An isoleucine on one of the target's helices is ringed by side chains from both helices of the starting design, a 65-residue minibinder. The target is a transglycosylase SLT domain-containing protein from Candidatus Levybacteria.

Target: MPALVQQADSTGYDEIYKQAGEKYGVPWQILYGLHLTETGQRDGVIYNGQGSGARGPMQFMPGTFIAYAADGDGDGVPNIDNAKDAIYTAANYLAKHGSLNNGLRSYGGNTPGVLSAARTKGFDQ

Starting binder: QPPGSLTPEEADILRKRYQRLRRRLREGEETGSLSESRMATIRENLAIIAEMFNEADRAAKNPPR

A model of the two together, with the target as the first chain:
């Protein structure tokens, strides 16, 4: 992969971020930033290297994922290891915190990296 | 450290999700209409919901006051 933060954003995830962001009223660029900084925009089974229990493309704790579960695939079976389901769930999660800043603080992780990545996609807040 | 209890509304949503997932699993077992991977996902989601109720039940028996 080339630069760590600027992996080529080739492959249709931008459309998923935009759909999820429109549905829940959150900036799609923030969903891009979360996906990039949490796992490098991967899909599938991804375990946290510290054994924290965080899991999948968006590194949710399983209980948090189920509490905010949003079904991006439309089959009624939310899947923490599915990137689309996880992205939609992250959008729902952020939307429920009263402000984007509160949501990012509650999500944890690398908020400065998320904001930096989002700004490369035109986020201006 | 989320509060240790579920609100009635949260519990209702999770019960409905649990019931729906149980129906989907039973349907897949009876008809073969779901892949083993999707059935495993359903079983995991059911286990997660059950643990959330177990945690809420424990918190109700040991309130933080």
């Amino acid at each position: 992969m080339p630069a760590l933060v600027q992996q080529a954003d080739s492959t249709g995830y931008d459309e998923i971020y935009k759909q999820a962001g429109e549905k829940y009223g959150v900036p799609w660029q923030i969903l891009y930033g979360l996906h990039l900084t949490e796992t490098g925009q991967r899909d599938g089974v991804i375990y946290n290297g510290q054994g924290s229990g965080a899991r999948g493309p968006m590194q949710f704790m399983p209980g948090t994922f189920i509490a905010y579960a949003a079904d991006g695939d439309g089959d009624g079976v939310p899947n923490i290891d599915n990137a689309k389901d996880a992205i939609y769930t992250a959008a729902n999660y952020l939307a429920k915190h009263g402000s984007l800043n509160n949501g990012l603080r509650s999500y944890g992780g690398n908020t400065p990296g998320v904001l930096s990545a989002a700004r490369t996609k035109g986020f201006d807040q | 450290q989320p509060p240790g209890s579920l609100t009635p509304e949260e519990a209702d949503i999770l019960r409905k999700r649990y019931q729906r997932l149980r129906r989907r699993l039973r349907e897949g077992e009876e008809t073969g209409s779901l892949s083993e991977s999707r059935m495993a996902t359903i079983r995991e989601n059911l286990a997660i919901i059950a643990e959330m109720f177990n945690e809420a039940d424990r918190a109700a028996k040991n309130p933080p006051r």

That isoleucine is I66, and the site also takes in the target's helical P62, G63 and A67, a loop from D75 to N79, and R55. Every structure and outcome here is a computer prediction, with nothing measured at the bench. Each candidate carries mutations made in the template, the best binder so far.

Problem: Binder R24 hydrogen-bonds to the backbone of target D75, while binder N45 rests on target I66 and bonds to the P78 backbone. What happens to binding with R24Q and N45P?

Solution: Binding probably deteriorates, and the template stays. No reliable binding arrangement emerges. Proline cannot donate asparagine's hydrogen bond and may distort the second helix, though R24Q could share the blame.

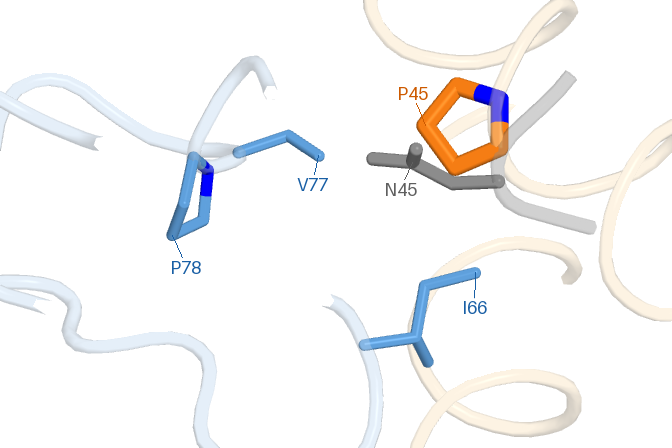
N45P near target I66, V77 and P78, with the old side chain gray, the new one orange and target residues blue. The close-ups each come from a single predicted structure, whose polar contacts are dashed; only those that persist from model to model count as bonds in the text.

Problem: Binder R38 and E44 form salt bridges with target D75 and R55, respectively. Is there any binding penalty from R38K with E44F?

Solution: None; the prediction is a bonus, and this becomes the template. K38 keeps its bridge and also touches target V77, while F44 gives up R55 to lie against target P62. An aromatic ring on proline may be worth more than an exposed charge pair, but either mutation could supply the gain.

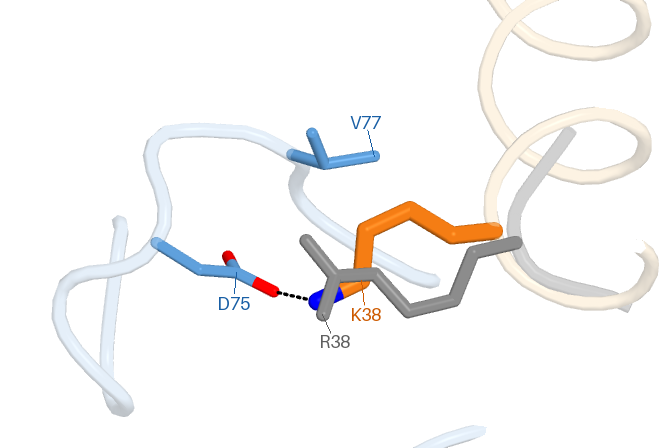
R38K beside target D75 and V77.

Problem: Binder M52, on the second helix, lies against target G63. Is the candidate with M52H a worse binder than the template?

Solution: Yes, it is predicted to bind worse, so methionine stays. H52 still meets G63. Glycine leaves the target backbone exposed, and a flexible, nonpolar chain may cover it better than a rigid, polar ring.

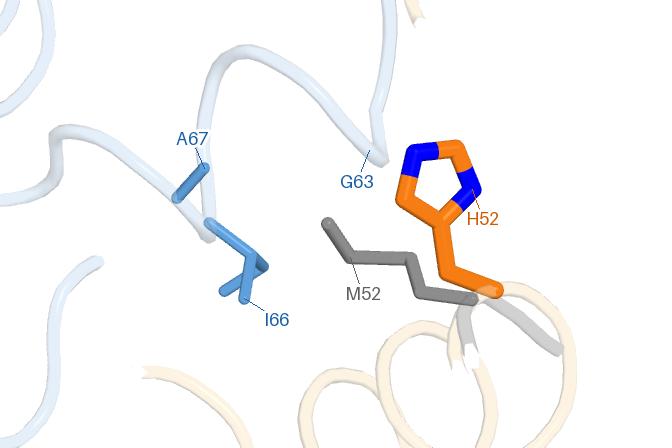
M52H beside target G63, I66 and A67.

Problem: Binder R24 and N45 bond to the target backbone at D75 and P78, with N45 also touching I66. What's the likely effect of R24H with N45Y?

Solution: Likely a loss in binding, and neither is kept. H24 touches D75 without the hydrogen bond. Y45 spreads over target I66, V77 and P78, bonding to the P78 and I80 backbones. But the binder shifts, gaining contacts at target A67 and Y68 while losing others, including the D75 salt bridge. Tyrosine's bulk may force that move.

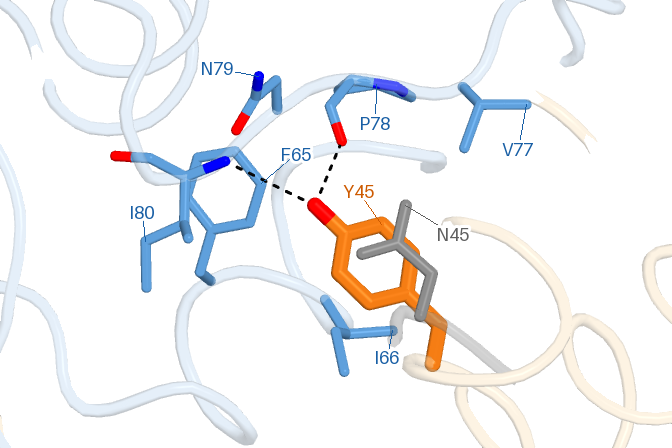
N45Y among target F65, I66 and V77 through I80.

Problem: Binder I42, on the second helix, sits against target V77. What happens to binding when the binder carries I42F?

Solution: It probably deteriorates, so I42 remains. The candidate finds no dependable placement on the target. Both side chains are hydrophobic, which suggests that the ring is too large or awkwardly shaped for this spot.

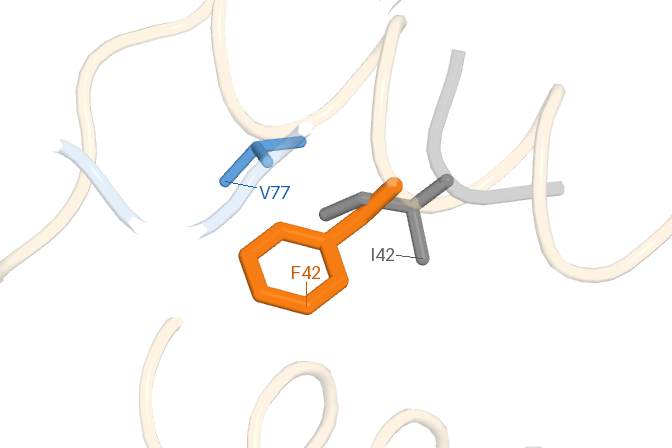
I42F beside target V77.

Problem: Binder R24 reaches from the first helix to the backbone of target D75. Does R24M alone bring a penalty?

Solution: None is predicted, and no bonus either, so the template stands. M24 leans on target V77 instead. That nonpolar contact may make up for the lost hydrogen bond.

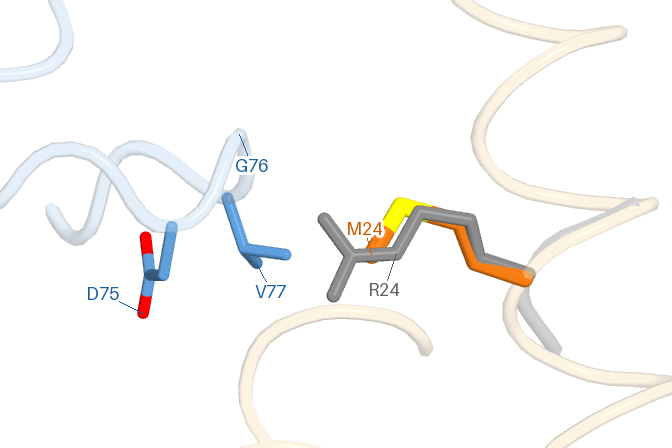
R24M beside target D75, G76 and V77.

Problem: Binder R17 bonds to the backbones of target I66 and A69 and rests on A69, while binder L21 grazes target G76. Do R17N and L21E make a worse binder?

Solution: Yes, a far worse one by prediction, with no settled position on the target, and both are dropped. Glutamate may put a negative charge in a partly sheltered spot near target D75, and asparagine has less reach than arginine. This candidate cannot separate those effects.

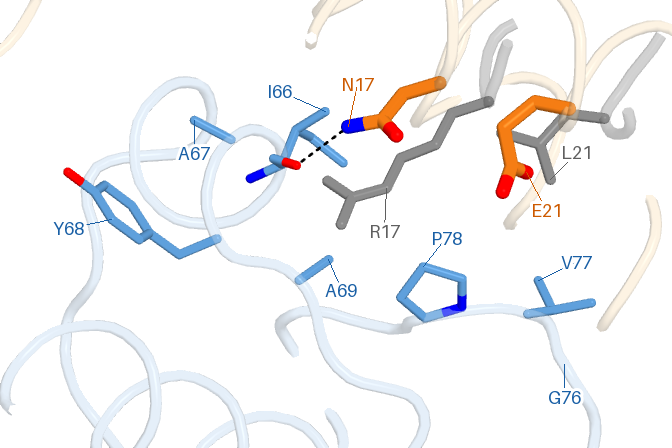
R17N and L21E near target I66 through A69 and G76 through P78.

Problem: Binder R17 still holds the target backbone at I66 and A69. What's the likely effect of R17V?

Solution: Likely a loss, leaving the template unchanged. V17 touches target A70, and the binder shifts, bringing its I13 and L14 onto target A67. Valine's side chain cannot hydrogen-bond, so the first helix may have lost a tether.

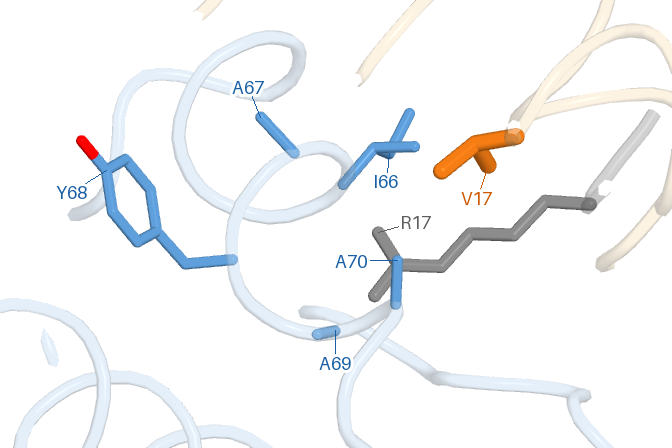
R17V beside target I66 through A70.

Problem: Binder T41, on the second helix, contacts target V77 and N79. What happens to binding with T41I?

Solution: It probably improves, and I41 joins the template. It keeps both partners, while binder L14 gains target A67 and binder I48 leaves target I66. Isoleucine branches like threonine but is larger and lacks the hydroxyl, which plausibly suits the nonpolar V77.

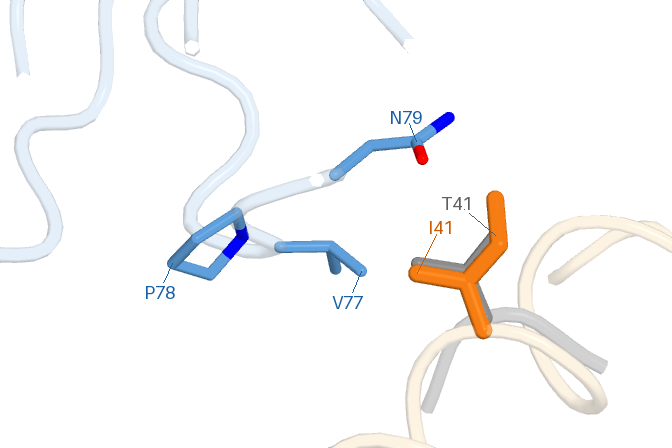
T41I beside target V77, P78 and N79.

Problem: Binder L21 just brushes target G76 and P78, and binder I48 rests on target P62. Any penalty from L21R with I48Q?

Solution: Yes, a large predicted penalty, and neither is retained. No convincing complex forms. Both charges tried at position 21 have now accompanied severe losses, hinting that it needs a nonpolar residue, although each came with another mutation.

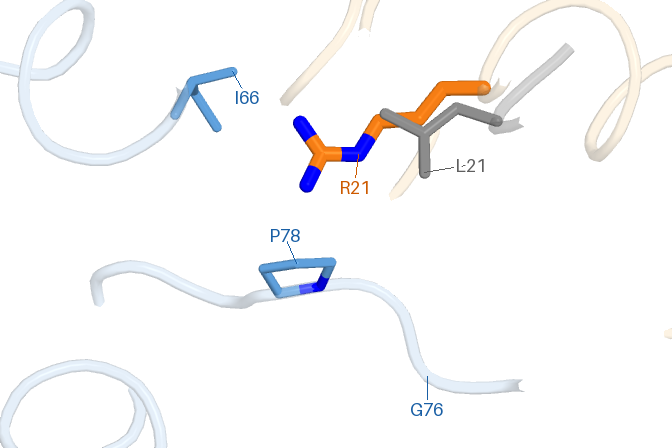
L21R near target I66, G76 and P78.

Problem: Binder K38 pairs with target D75 and touches V77, while binder I41 covers V77 and N79. Is binding worse after K38E and I41V?

Solution: Yes, it is expected to be worse, and the template holds. E38 makes no lasting contact, V41 keeps only N79, and binder L14 loses target A67. Repulsion from D75 and thinner coverage of V77 could both contribute.

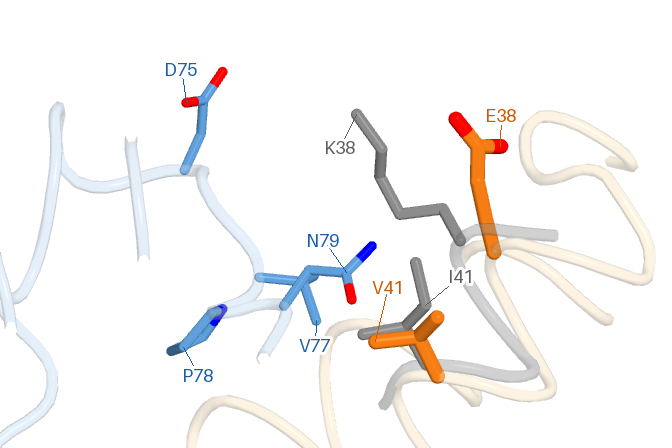
I41V and K38E near target D75, V77, P78 and N79.

Problem: Binder I13 skims target A67, and binder R17 now bonds to the target backbone at I66, A67 and A69. What's the likely effect of I13V with R17N?

Solution: Likely a gain, and both enter the template. V13 still skims A67, N17 keeps the I66 bond, and binder R24 picks up target G76. A short hydrogen-bond donor seems sufficient at 17, though the contacts do not clearly explain the gain. The earlier loss with R17N now points more toward L21E.

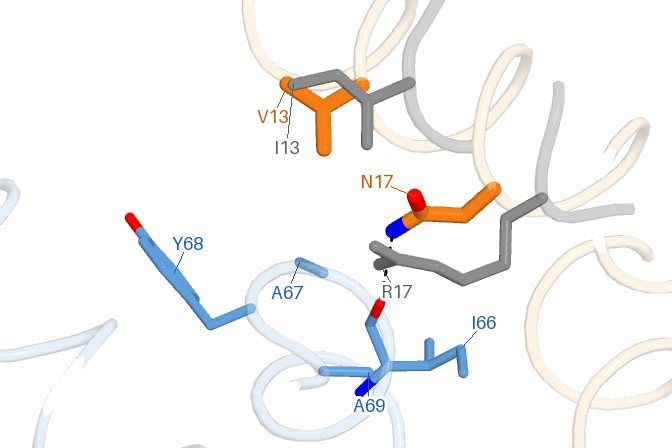
R17N and I13V beside target I66 through A69.

Problem: Binder R24 bonds to the target D75 backbone and touches G76, while L34, in the binder's loop, scarcely reaches target V77. What happens with R24L and L34F?

Solution: Binding probably deteriorates sharply, and the pair is discarded. L24 only grazes G76 and V77, and F34 finds no stable partner. Binder R20 and I48 gain contacts, but binder N17 loses its hydrogen bond and K38 its salt bridge. Since R24M was tolerated, losing arginine seems an incomplete explanation; leucine's shape or the altered loop may matter.

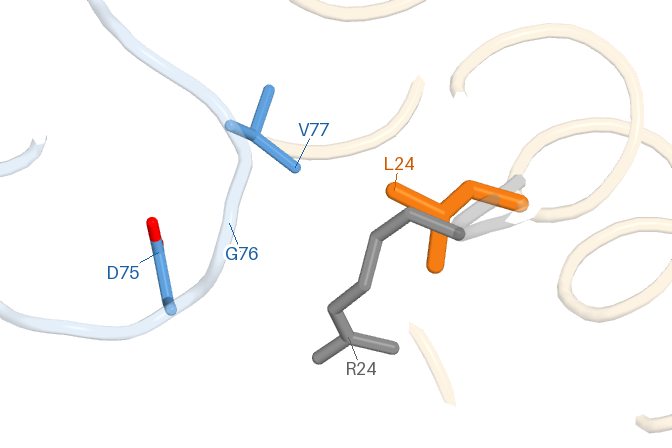
R24L beside target D75, G76 and V77.

Problem: Binder I48 lies on target P62, while binder A59, farther along the second helix, has no regular partner. Any penalty from I48T with A59V?

Solution: None; a bonus is predicted, and this is the new template. T48 still meets P62, and V59 remains without a steady contact. A smaller side chain appears to suffice at 48, but the contacts leave the gain unexplained.

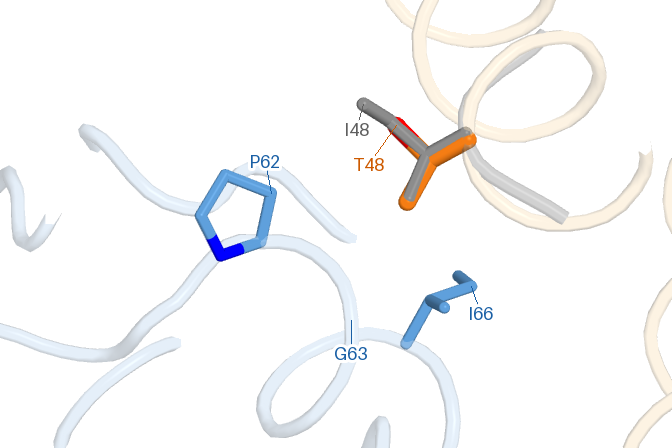
I48T near target P62, G63 and I66.

Problem: Binder M52 still covers target G63. Does M52Q make a worse binder than the template?

Solution: Yes, modelled binding is worse, so M52 is kept. Q52 reaches G63 too, as histidine did. With both polar replacements losing ground, methionine's nonpolar character looks like the useful feature.

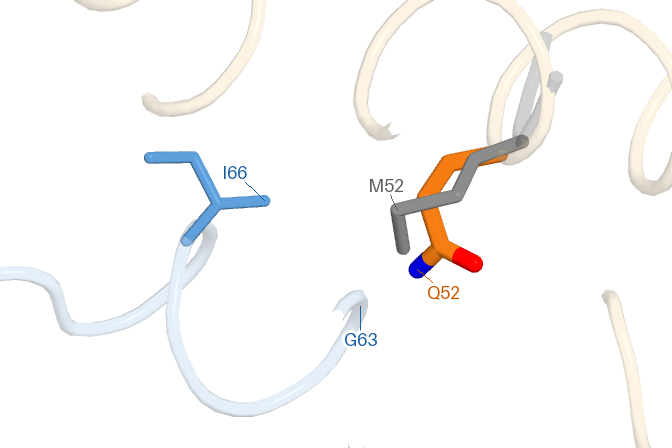
M52Q beside target G63 and I66.

Problem: Binder L14 and I49 meet target I66 from different helices, and L14 also touches A67. What's the likely effect of L14S with I49S?

Solution: Likely a large loss, and the template stays. The binder no longer has a well-defined place on the target. Small, polar serines presumably strip the hydrophobic cover from I66 and may loosen the binder's own fold, though their separate shares are unknown.

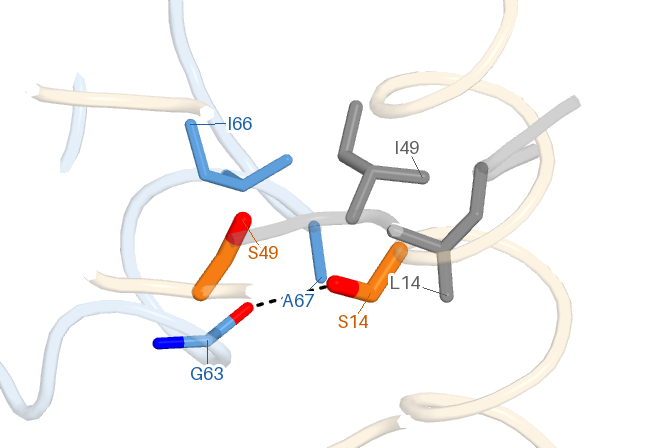
L14S and I49S around target G63, I66 and A67.

The best design is the template that took up I48T and A59V, having already acquired R38K, E44F, T41I, I13V and R17N. It is predicted to bind far better than the starting binder, with a well-defined interface.

Final binder: QPPGSLTPEEADVLRKNYQRLRRRLREGEETGSLSESKMAIIRFNLATIAEMFNEADRVAKNPPR

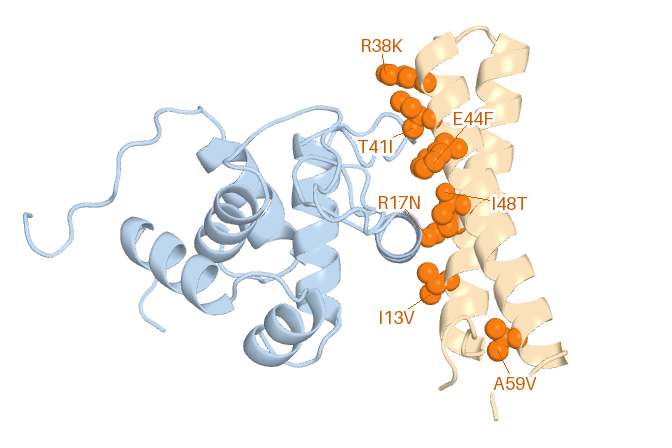
The final complex, with the target pale blue, the binder pale orange and side chains that differ from the start as orange spheres.

What, then, does this target want? The predictions favor hydrophobic cover for target I66 from binder L14, L21 and I49, and for target V77 from binder I41 and I42. Along the target helix, they favor binder F44 and T48 against P62, and M52 over G63. Polar anchors complete the fit: binder N17 and N45 bond to the target backbone at I66 and P78, and a positive side chain at binder 38 pairs with target D75. Binder R24 bonds to the D75 backbone, although methionine served about as well in an earlier template.

On the binder, the predictions disfavor phenylalanine at 42, valine at 17 and polar replacements at 52. Less certainly, because these mutations came in pairs, they also argue against a charge at 21, an acid at 38, valine at 41, proline or tyrosine at 45, serines at 14 and 49, and R24L with L34F.